# Shaping a minibinder against an AAA+ ATPase domain

The surface this binder covers is made of an exposed strand and the loops and helices around it, with aromatic side chains set among charged ones. It belongs to an ORC1/DEAH AAA+ ATPase domain-containing protein from Streptomycetaceae. Every structure and every effect on binding described here comes from computation rather than experiment.

Target sequence: MTAASYQYVDLPDASVVTTRALLTARDNITDTVDARAMMCIHGGAGFGKTLAVNICLRELENEDVRKITFRARPTARAVRYELFTALDLAGEPPRHPSEFDRLLKTALAERPRTFLVDEAQWLNGEAFEYFRYLWDEPSTQLAIIFVGGEGCHTVLRREPMLSSRVFIWQHFTRLTPSEVLEAIPLFHPVWADTDPDDITFADQHAAHGNFRAWAQLTAHTRTALARTGRPRADRELLRWAFSRLA

Starting 94-residue minibinder: RKLVNFIPPSKNGRVVAIPFLSDDDNDENFELREKYQEKFADLLDDADDDEYEEFRDELADIIAQFLKAYKKGDEEALEEAYEKFEDFVEKYVQ

In silico complex, binder last:
């Protein structure tokens, strides 16, 4: 696994861990793509949603996946433009909305595609409605996976026309304490020889079942081990590492 | 016609919507949704993980067929999916 495998930090030697959430996401994403349906994956920051989705979609080797990410609330024109770009369409974007809509529908009718709409908590009802509008077109061959914070779940659930089209909902939560004990030694060699009680201690005081926080803690612990020359992460090293994080 | 659905209670973080077609918001369709939602909730409260997954996988397959037929406007496929849903209901709520 290379440094590009984890989006939270630059962390050499990290491995993808097969959690229950990842296994569930694999099944749900496969079902959604096969059905050309819509799905919503929601949960708090750092719970592993985006990583899990990217892994699952990469496993679908013959699927044409187009990733769309929003950093702020888009206008309707911004949504159309992002879709034009994501579909890699030639020429100039049409100036007239009805021509733009027809162009996008024609492109989505040519072959099956999956839109990964990341950071979907930035979308308002109008933006979600545009995706529904494209999906509802009988000729389009489109699966849509919305991934985001709880805000995207709230908007989609509140609107009957949107929620009626969502085939599968998946909620990502913190790792349970038992999941932490299973996952973290497999996640990174830093933890392979660490006393399980010390892993529990680190989770209770710093990471709290948050995978992003565990990745950050791992990076700091790796640095501390290299600087001190200690053979493994123990309670004393972790207390030192916590004082530098807090 | 409008596509309407309801969502059974979630277990293990997986939720599958159950769509129905409605000419409008008539009372008969509303009563059917309430009836099935309550029945499915009762069933799933007592199910173990394997029973839950079997129920959800069968239902998801039927609903995927329904959604595909609905989107294409394929009346024959809609009838077939509806028959499968009726068989499913008979299996689980009889």
């Amino acid at each position: 696994m290379t440094a590009a495998s984890y989006q939270y930090v630059d962390l050499p030697d990290a491995s993808v861990v097969t959690t229950r959430a990842l296994l569930t996401a694999r099944d749900n994403i496969t079902d959604t793509v096969d059905a050309r349906a819509m799905m919503c994956i929601h949960g708090g920051a750092g719970f592993g949603k985006t990583l899990a989705v990217n892994i699952c979609l990469r496993e679908l080797e013959n699927e044409d996946v187009r990733k769309i990410t929003f950093r702020a609330r888009p206008t309707a024109r911004a949504v159309r433009y992002e879709l034009f770009t994501a579909l890699d369409l030639a020429g100039e974007p049409p100036r007239h909305p009805s021509e733009f809509d027809r162009l996008l529908k024609t492109a989505l009718a040519e072959r099956p595609r999956t839109f990964l709409v990341d950071e979907a908590q930035w979308l308002n009802g109008e933006a979600f409605e545009y995706f529904r509008y494209l999906w509802d077109e009988p000729s389009t061959q489109l699966a849509i996976i919305f991934v985001g914070g709880e805000g995207c779940h709230t908007v989609l659930r509140r609107e009957p026309m949107l929620s009626s089209r969502v085939f599968i909902w998946q909620h990502f939560t913190r790792l349970t304490p038992s999941e932490v004990l299973e996952a973290i030694p497999l996640f990174h060699p830093v933890w392979a020889d660490t006393d399980p009680d010390d892993i529990t201690f680190a989770d209770q005081h710093a990471a709290h079942g948050n995978f992003r926080a565990w990745a950050q803690l791992t990076a700091h612990t790796r640095t501390a081990l290299a600087r001190t020359g200690r053979p493994r992460a123990d309670r004393e090293l972790l207390r030192w590492a916590f004082s530098r994080l807090a | 016609r409008k596509l309407v659905n309801f969502i059974p209670p979630s277990k293990n973080g997986r939720v599958v919507a159950i769509p129905f077609l409605s000419d409008d918001d008539n009372d008969e369709n509303f009563e059917l949704r309430e009836k099935y939602q309550e029945k499915f909730a009762d069933l799933l409260d007592d199910a173990d993980d394997d029973e839950y997954e079997e129920f959800r996988d069968e239902l998801a397959d039927i609903i995927a067929q329904f959604l595909k037929a609905y989107k294409k406007g394929d009346e024959e496929a809609l009838e077939e999916a509806y028959e499968k849903f009726e068989d499913f209901v008979e299996k689980y709520v009889q």

At the start, the binder's Val15 and Ala17 form backbone hydrogen bonds with the target's Trp169 and Phe167, respectively. The binder's first strand lies against target Ser164 and Arg165, while its second helix reaches from Phe167 to Trp135. Each step mutates the running best and is compared with it.

## 1. p.Ala64Arg

What happens when a long, charged side chain replaces this alanine in the binder's second helix? Predicted binding is weaker. Ala64 only grazes the target's Ala35 and Phe167, and with arginine the binder cannot be placed reliably. The gap may be too narrow for it, and alanine stays.

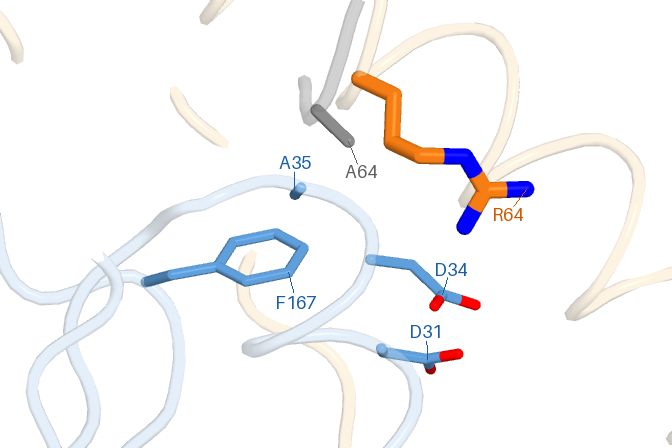
p.Ala64Arg near target Asp31, Asp34, Ala35 and Phe167, with the old side chain gray, the new one orange and target residues blue. Dashes in these pictures mark polar contacts in a single prediction; the discussion ignores those that don't recur across predictions.

## 2. p.Asn5Arg

How does arginine fare in the binder's first strand? It is predicted to weaken binding. Asn5 rests against target Ser164, whereas the variant has no dependable binding position. Added bulk, or positive charge near the target's Arg165, could be responsible. The starting design remains the running best.

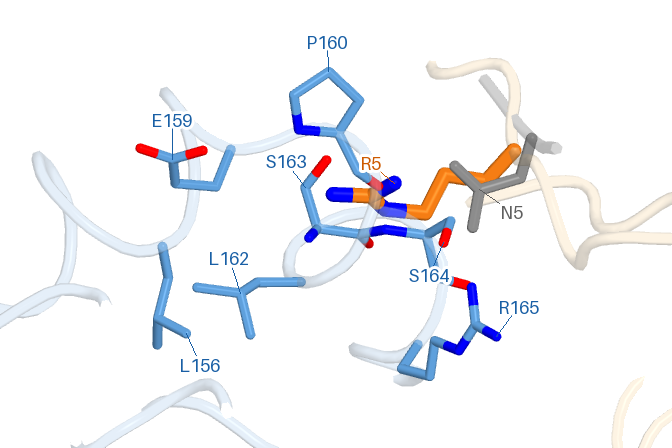
p.Asn5Arg laid onto the earlier pose, near target Ser163, Ser164 and Arg165.

## 3. p.Ile7Glu

Does an acid suit the loop after that strand? Predicted binding is about the same. Ile7 lies against target Arg157 and Trp169, but glutamate finds no lasting partner. The binder shifts, losing the backbone bonds of Val15 and Ala17 and the contact between Val15 and target Trp169. These losses leave the even result unexplained, and the mutation is not kept.

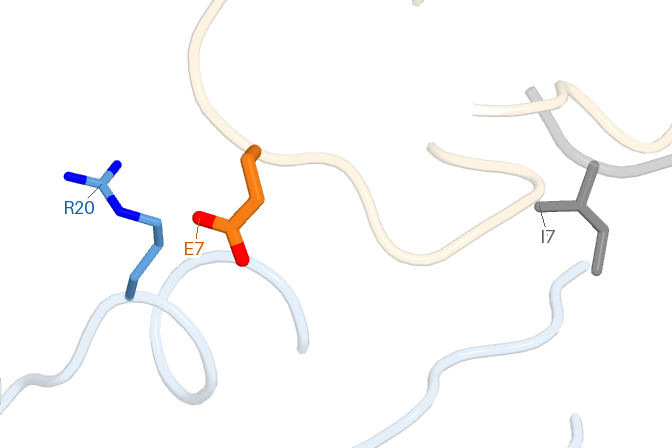
p.Ile7Glu near target Arg20, with the old binder laid onto the new pose.

## 4. p.Lys71Arg

Can one positive residue stand in for another in the second helix? The swap is predicted to weaken binding. Lys71 touches target Trp135 and Pro138, and hydrogen-bonds to the backbones of Trp135 and Thr140 and to the Thr140 side chain. With arginine, the binder's placement becomes uncertain. Lysine, which stays, may fit among these oxygens better because its charged tip is compact.

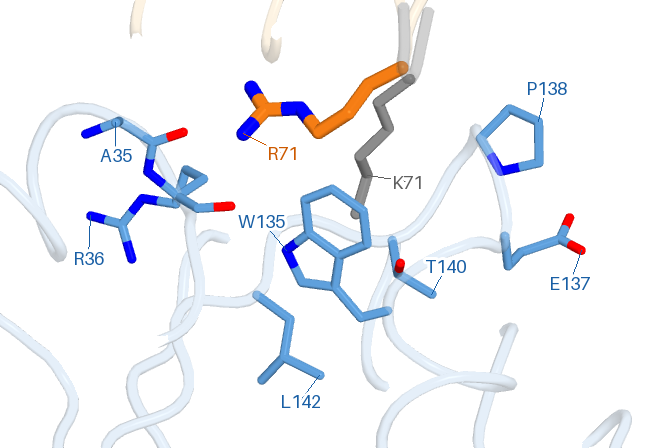
p.Lys71Arg laid onto the earlier pose, near target Trp135, Glu137, Pro138 and Thr140.

## 5. p.Leu3Ile, p.Ala64Arg and p.Tyr70Arg

What comes of altering the first strand and second helix together? Predicted binding is weaker, and all three mutations are dropped. Beforehand, Leu3 sits against target Arg165, Tyr70 brushes it, and Ala64 skims Ala35 and Phe167. Afterward, no trustworthy arrangement emerges. Arg64 is already unfavorable alone, so little can be concluded about the other two.

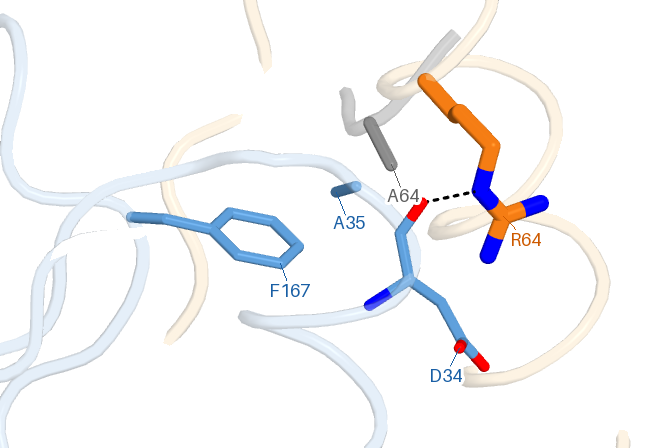
p.Ala64Arg near target Asp34, Ala35 and Phe167.

## 6. p.Ile63Val

Does removing a single carbon from the second helix matter? Predicted binding is much stronger, and this becomes the running best. Valine keeps isoleucine's contact with target Phe167, while the binder's Lys71 gains a hydrogen bond to the backbone of target Glu137. The smaller side chain may let the helix settle more snugly.

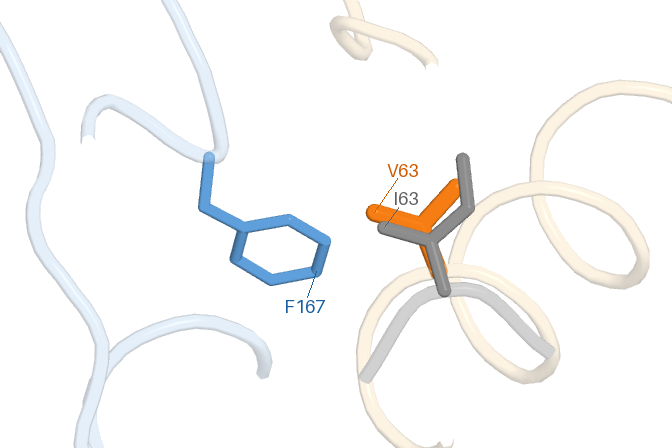
p.Ile63Val beside target Phe167.

## 7. p.Val63Leu

What about leucine at the same position? It is predicted to weaken binding sharply. Where valine meets target Phe167, leucine leaves the complex poorly defined. It is just as hydrophobic in character but reaches farther, which suggests that space is limited. Val63 stays.

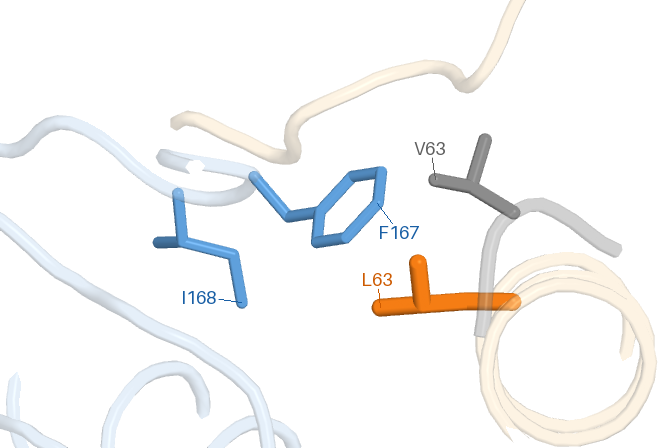
p.Val63Leu near target Phe167 and Ile168.

## 8. p.Ala17Leu, p.Tyr52Phe and p.Lys71Glu

How does the binder respond to a bulkier loop residue, a lost hydroxyl and a reversed charge? Predicted binding is much weaker, and the set is discarded. Before the change, Ala17 bonds to the backbone of target Phe167, Tyr52 in the second helix has no regular partner, and Lys71 bonds to target Trp135, Glu137 and Thr140. The variant cannot be positioned with confidence. Glutamate cannot donate hydrogen bonds as lysine does, making it a plausible cause, though it is not tested alone.

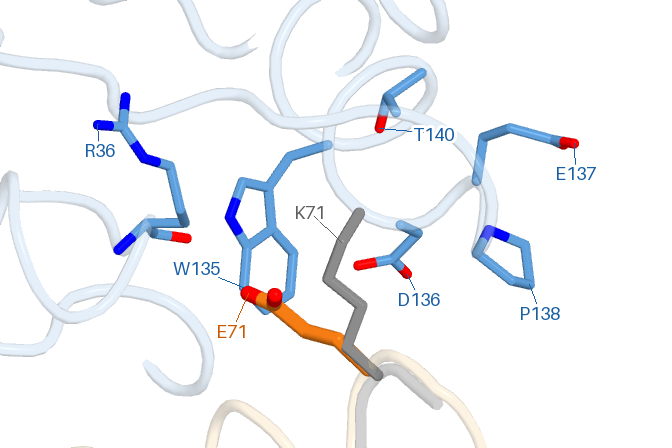
p.Lys71Glu laid onto the earlier pose, near target Trp135, Asp136, Glu137 and Thr140.

## 9. p.Asn5Ala, p.Ala17Ser and p.Ala64Gly

What do three small residues do along the interface? Together they are predicted to strengthen binding, and all are carried forward. Ser17 keeps the backbone bond to target Phe167 and adds hydrogen bonds to Trp169 and the Val166 backbone. Ala5 still touches target Ser164 but gives up the bond that Asn5 makes to the Ser163 backbone in the previous running best. Gly64, like alanine, just skims target Ala35 and Phe167.

Elsewhere, the binder's Gly13 pairs with the backbone of target His171, and Lys68 bonds to that of target Asp34. Serine's hydroxyl is an appealing explanation, but the credit belongs to the group.

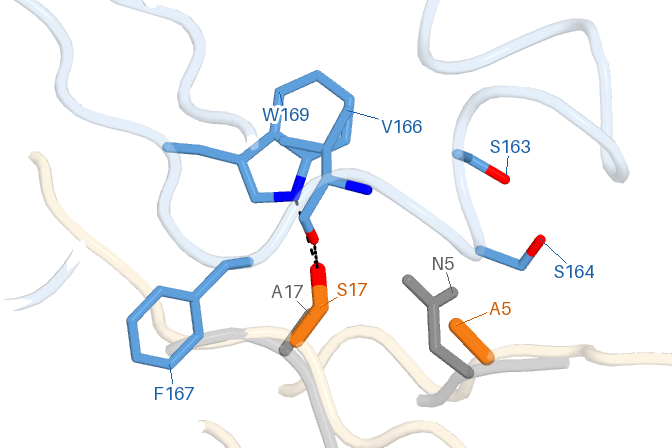
p.Ala17Ser and p.Asn5Ala near target Ser163, Ser164, Val166, Phe167 and Trp169.

## 10. p.Val63Phe

Would an aromatic ring suit position 63? Predicted binding is far weaker. Phe63 still touches target Phe167, but the binder's Val16 no longer does, and Lys71 loses its bond to the target's Glu137 backbone. The ring probably pushes its neighbors out of place, so valine remains.

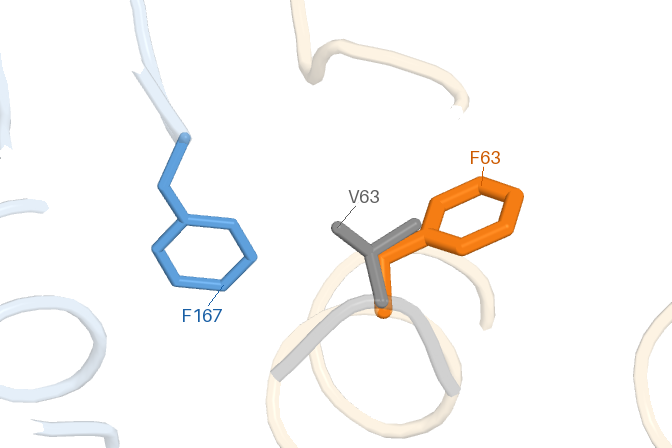
p.Val63Phe beside target Phe167.

## 11. p.Leu3Val

What if the first strand carries a shorter hydrophobic residue? This is predicted to weaken binding greatly. In the running best, Leu3 lies against target Ser164 and Arg165, and its backbone hydrogen-bonds to Ser164. With valine, no reliable pose is found. Leucine is retained; its reach and its branching farther from the backbone may both matter.

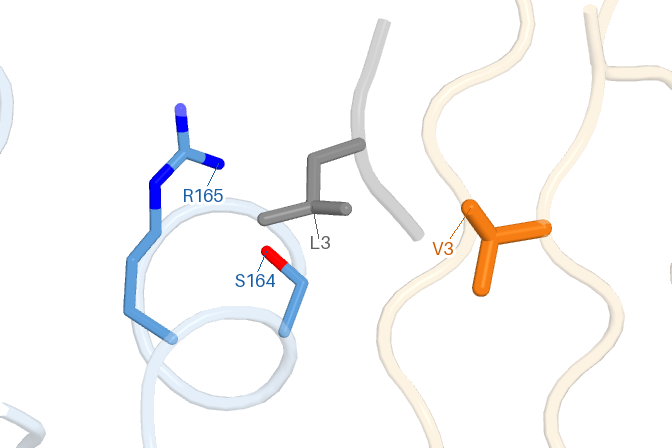
p.Leu3Val laid onto the earlier pose, near target Ser164 and Arg165.

## 12. p.Val63Ile

Does the original isoleucine behave differently now that its neighbors have changed? Predicted binding is again much weaker with it than with valine, which stays. Contact with target Phe167 persists, but the binder's Lys68 loses its bond to the target's Asp34 backbone. All three larger residues tried here fall short, consistent with a tight space.

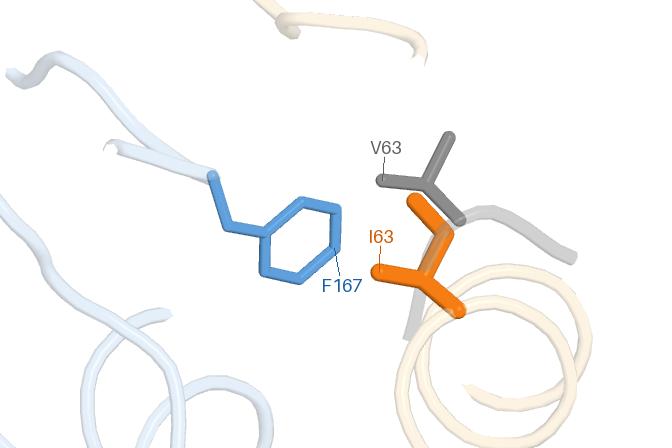
p.Val63Ile beside target Phe167.

## 13. p.Asp46Lys

What does reversing a charge in the binder's first helix do? Predicted binding hardly changes. Neither aspartate nor lysine makes lasting contact with the target, which probably explains the indifference. The running best keeps Asp46.

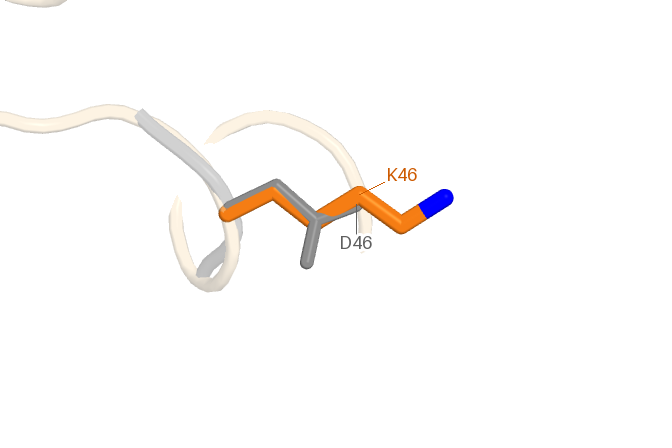
p.Asp46Lys, with no target residue close enough to be drawn.

## 14. p.Leu67Phe

How does a ring fare one helical turn beyond Val63? It is predicted to strengthen binding and joins the running best. Leu67 rests against target Phe167, whereas phenylalanine also reaches Trp135 and Arg165. Its broad face seems to fill space between these side chains that leucine leaves open.

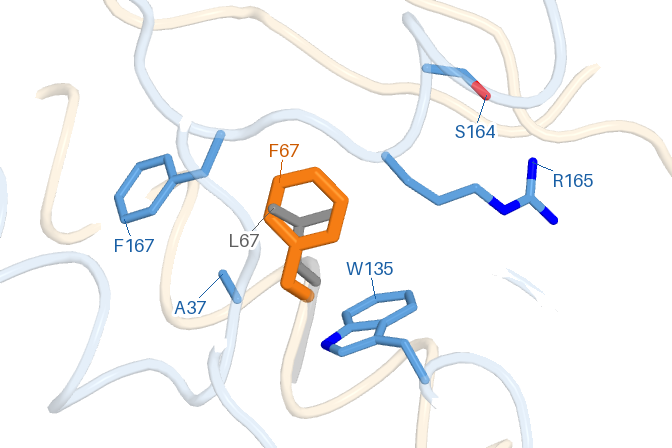
p.Leu67Phe among target Ala37, Trp135, Arg165 and Phe167.

## 15. p.Asp27Ala

Does removing an acid from the first helix make a difference? Predicted binding is essentially unchanged, and the mutation is left behind. Neither residue engages the target consistently. A close approach of like charges, between binder Glu53 and the target's own Asp27, disappears without evident benefit.

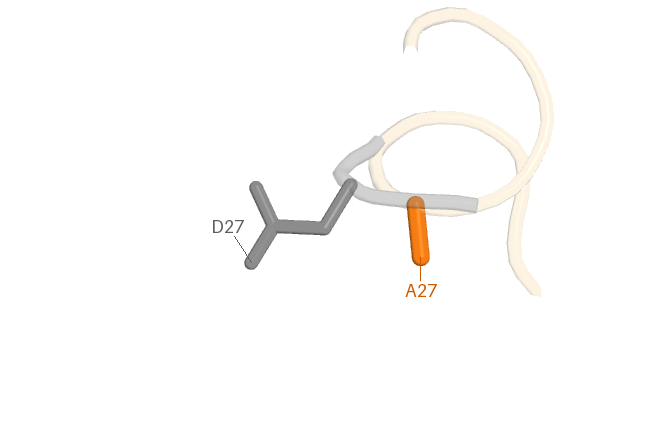
p.Asp27Ala, with no target residue near enough to be shown.

## 16. p.Ser10Glu, p.Ile18Val and p.Gln65Lys

What follows from changing a loop, the third strand and the second helix at once? Predicted binding is stronger, and all three mutations are kept. Ser10 has no regular partner, but Glu10 lies against target His171 and hydrogen-bonds to it. Positions 18 and 65 make no sustained target contact before or after. Binder Glu53 also moves clear of target Asp27, though that brings no gain in step 15. Glu10 is the likeliest contributor, but its effect is not isolated.

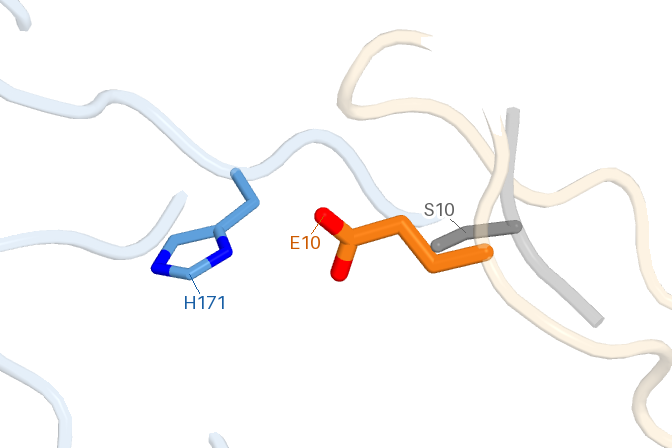
p.Ser10Glu beside target His171.

## 17. p.Ile7Asp, p.Asn29Val and p.Leu43Phe

What does a short acid in the loop do alongside two mutations in the first helix? Predicted binding stays about level, so none is adopted. Asp7 trades isoleucine's contacts with target Arg157 and Trp169 for a salt bridge to Arg157. Positions 29 and 43 still lack steady target contacts. Meanwhile, Glu10 lets go of target His171, Ser17 loses its bond to the Val166 backbone, and Glu53 again nears target Asp27. These gains and losses may cancel.

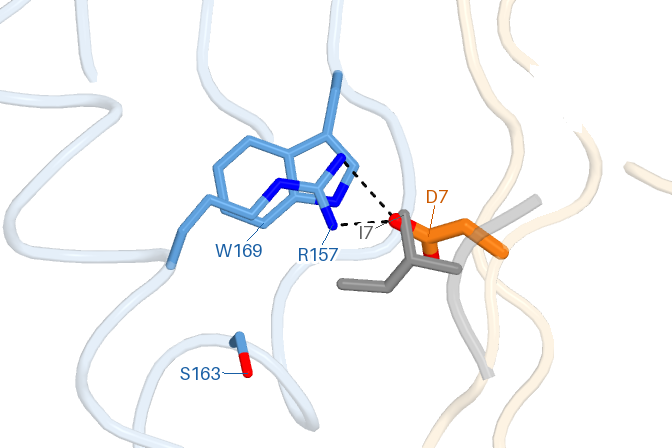
p.Ile7Asp near target Arg157, Ser163 and Trp169.

## What this target wants from a binder

The best design overall comes from step 16 and combines the mutations of steps 6, 9, 14 and 16. Its interface is modelled with confidence, and its predicted binding is much stronger than that of the starting design.

Final sequence: RKLVAFIPPEKNGRVVSVPFLSDDDNDENFELREKYQEKFADLLDDADDDEYEEFRDELADIVGKFFKAYKKGDEEALEEAYEKFEDFVEKYVQ

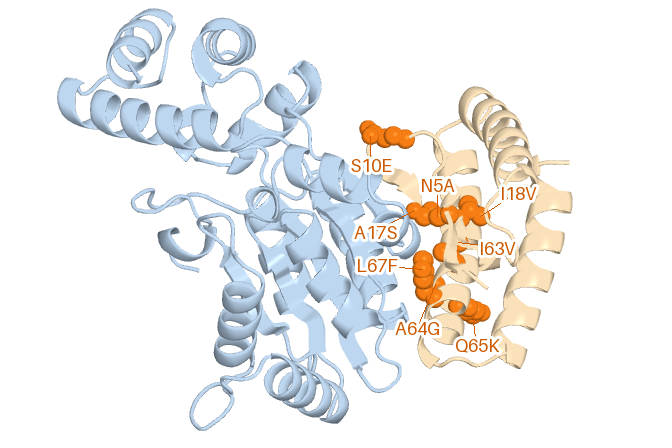
The final complex, with the target pale blue, the binder pale orange and side chains that differ from the start as orange spheres.

The predictions favor a hydrophobic cradle for the target's Phe167, formed by the binder's Val16, Ala60, Val63 and Phe67. Size matters within it: a small valine suits position 63, while position 67 benefits from a ring that also reaches target Trp135 and Arg165. Leucine is preferred at position 3, against target Ser164 and Arg165, and lysine at 71, bonding to the target's backbone from Trp135 to Thr140.

The favored design also pairs the backbones of Gly13, Val15 and Ser17 with target His171, Trp169 and Phe167, and its Arg56 forms a salt bridge with target Asp31. Small residues at 5 and 64, serine at 17 and glutamate at 10 look useful, though each is supported only as part of a group.

The predictions argue against arginine at 5, 64 or 71, valine at 3, and isoleucine, leucine or phenylalanine at 63. Acids at position 7 and charge changes in the first helix, away from the interface, bring no predicted gain.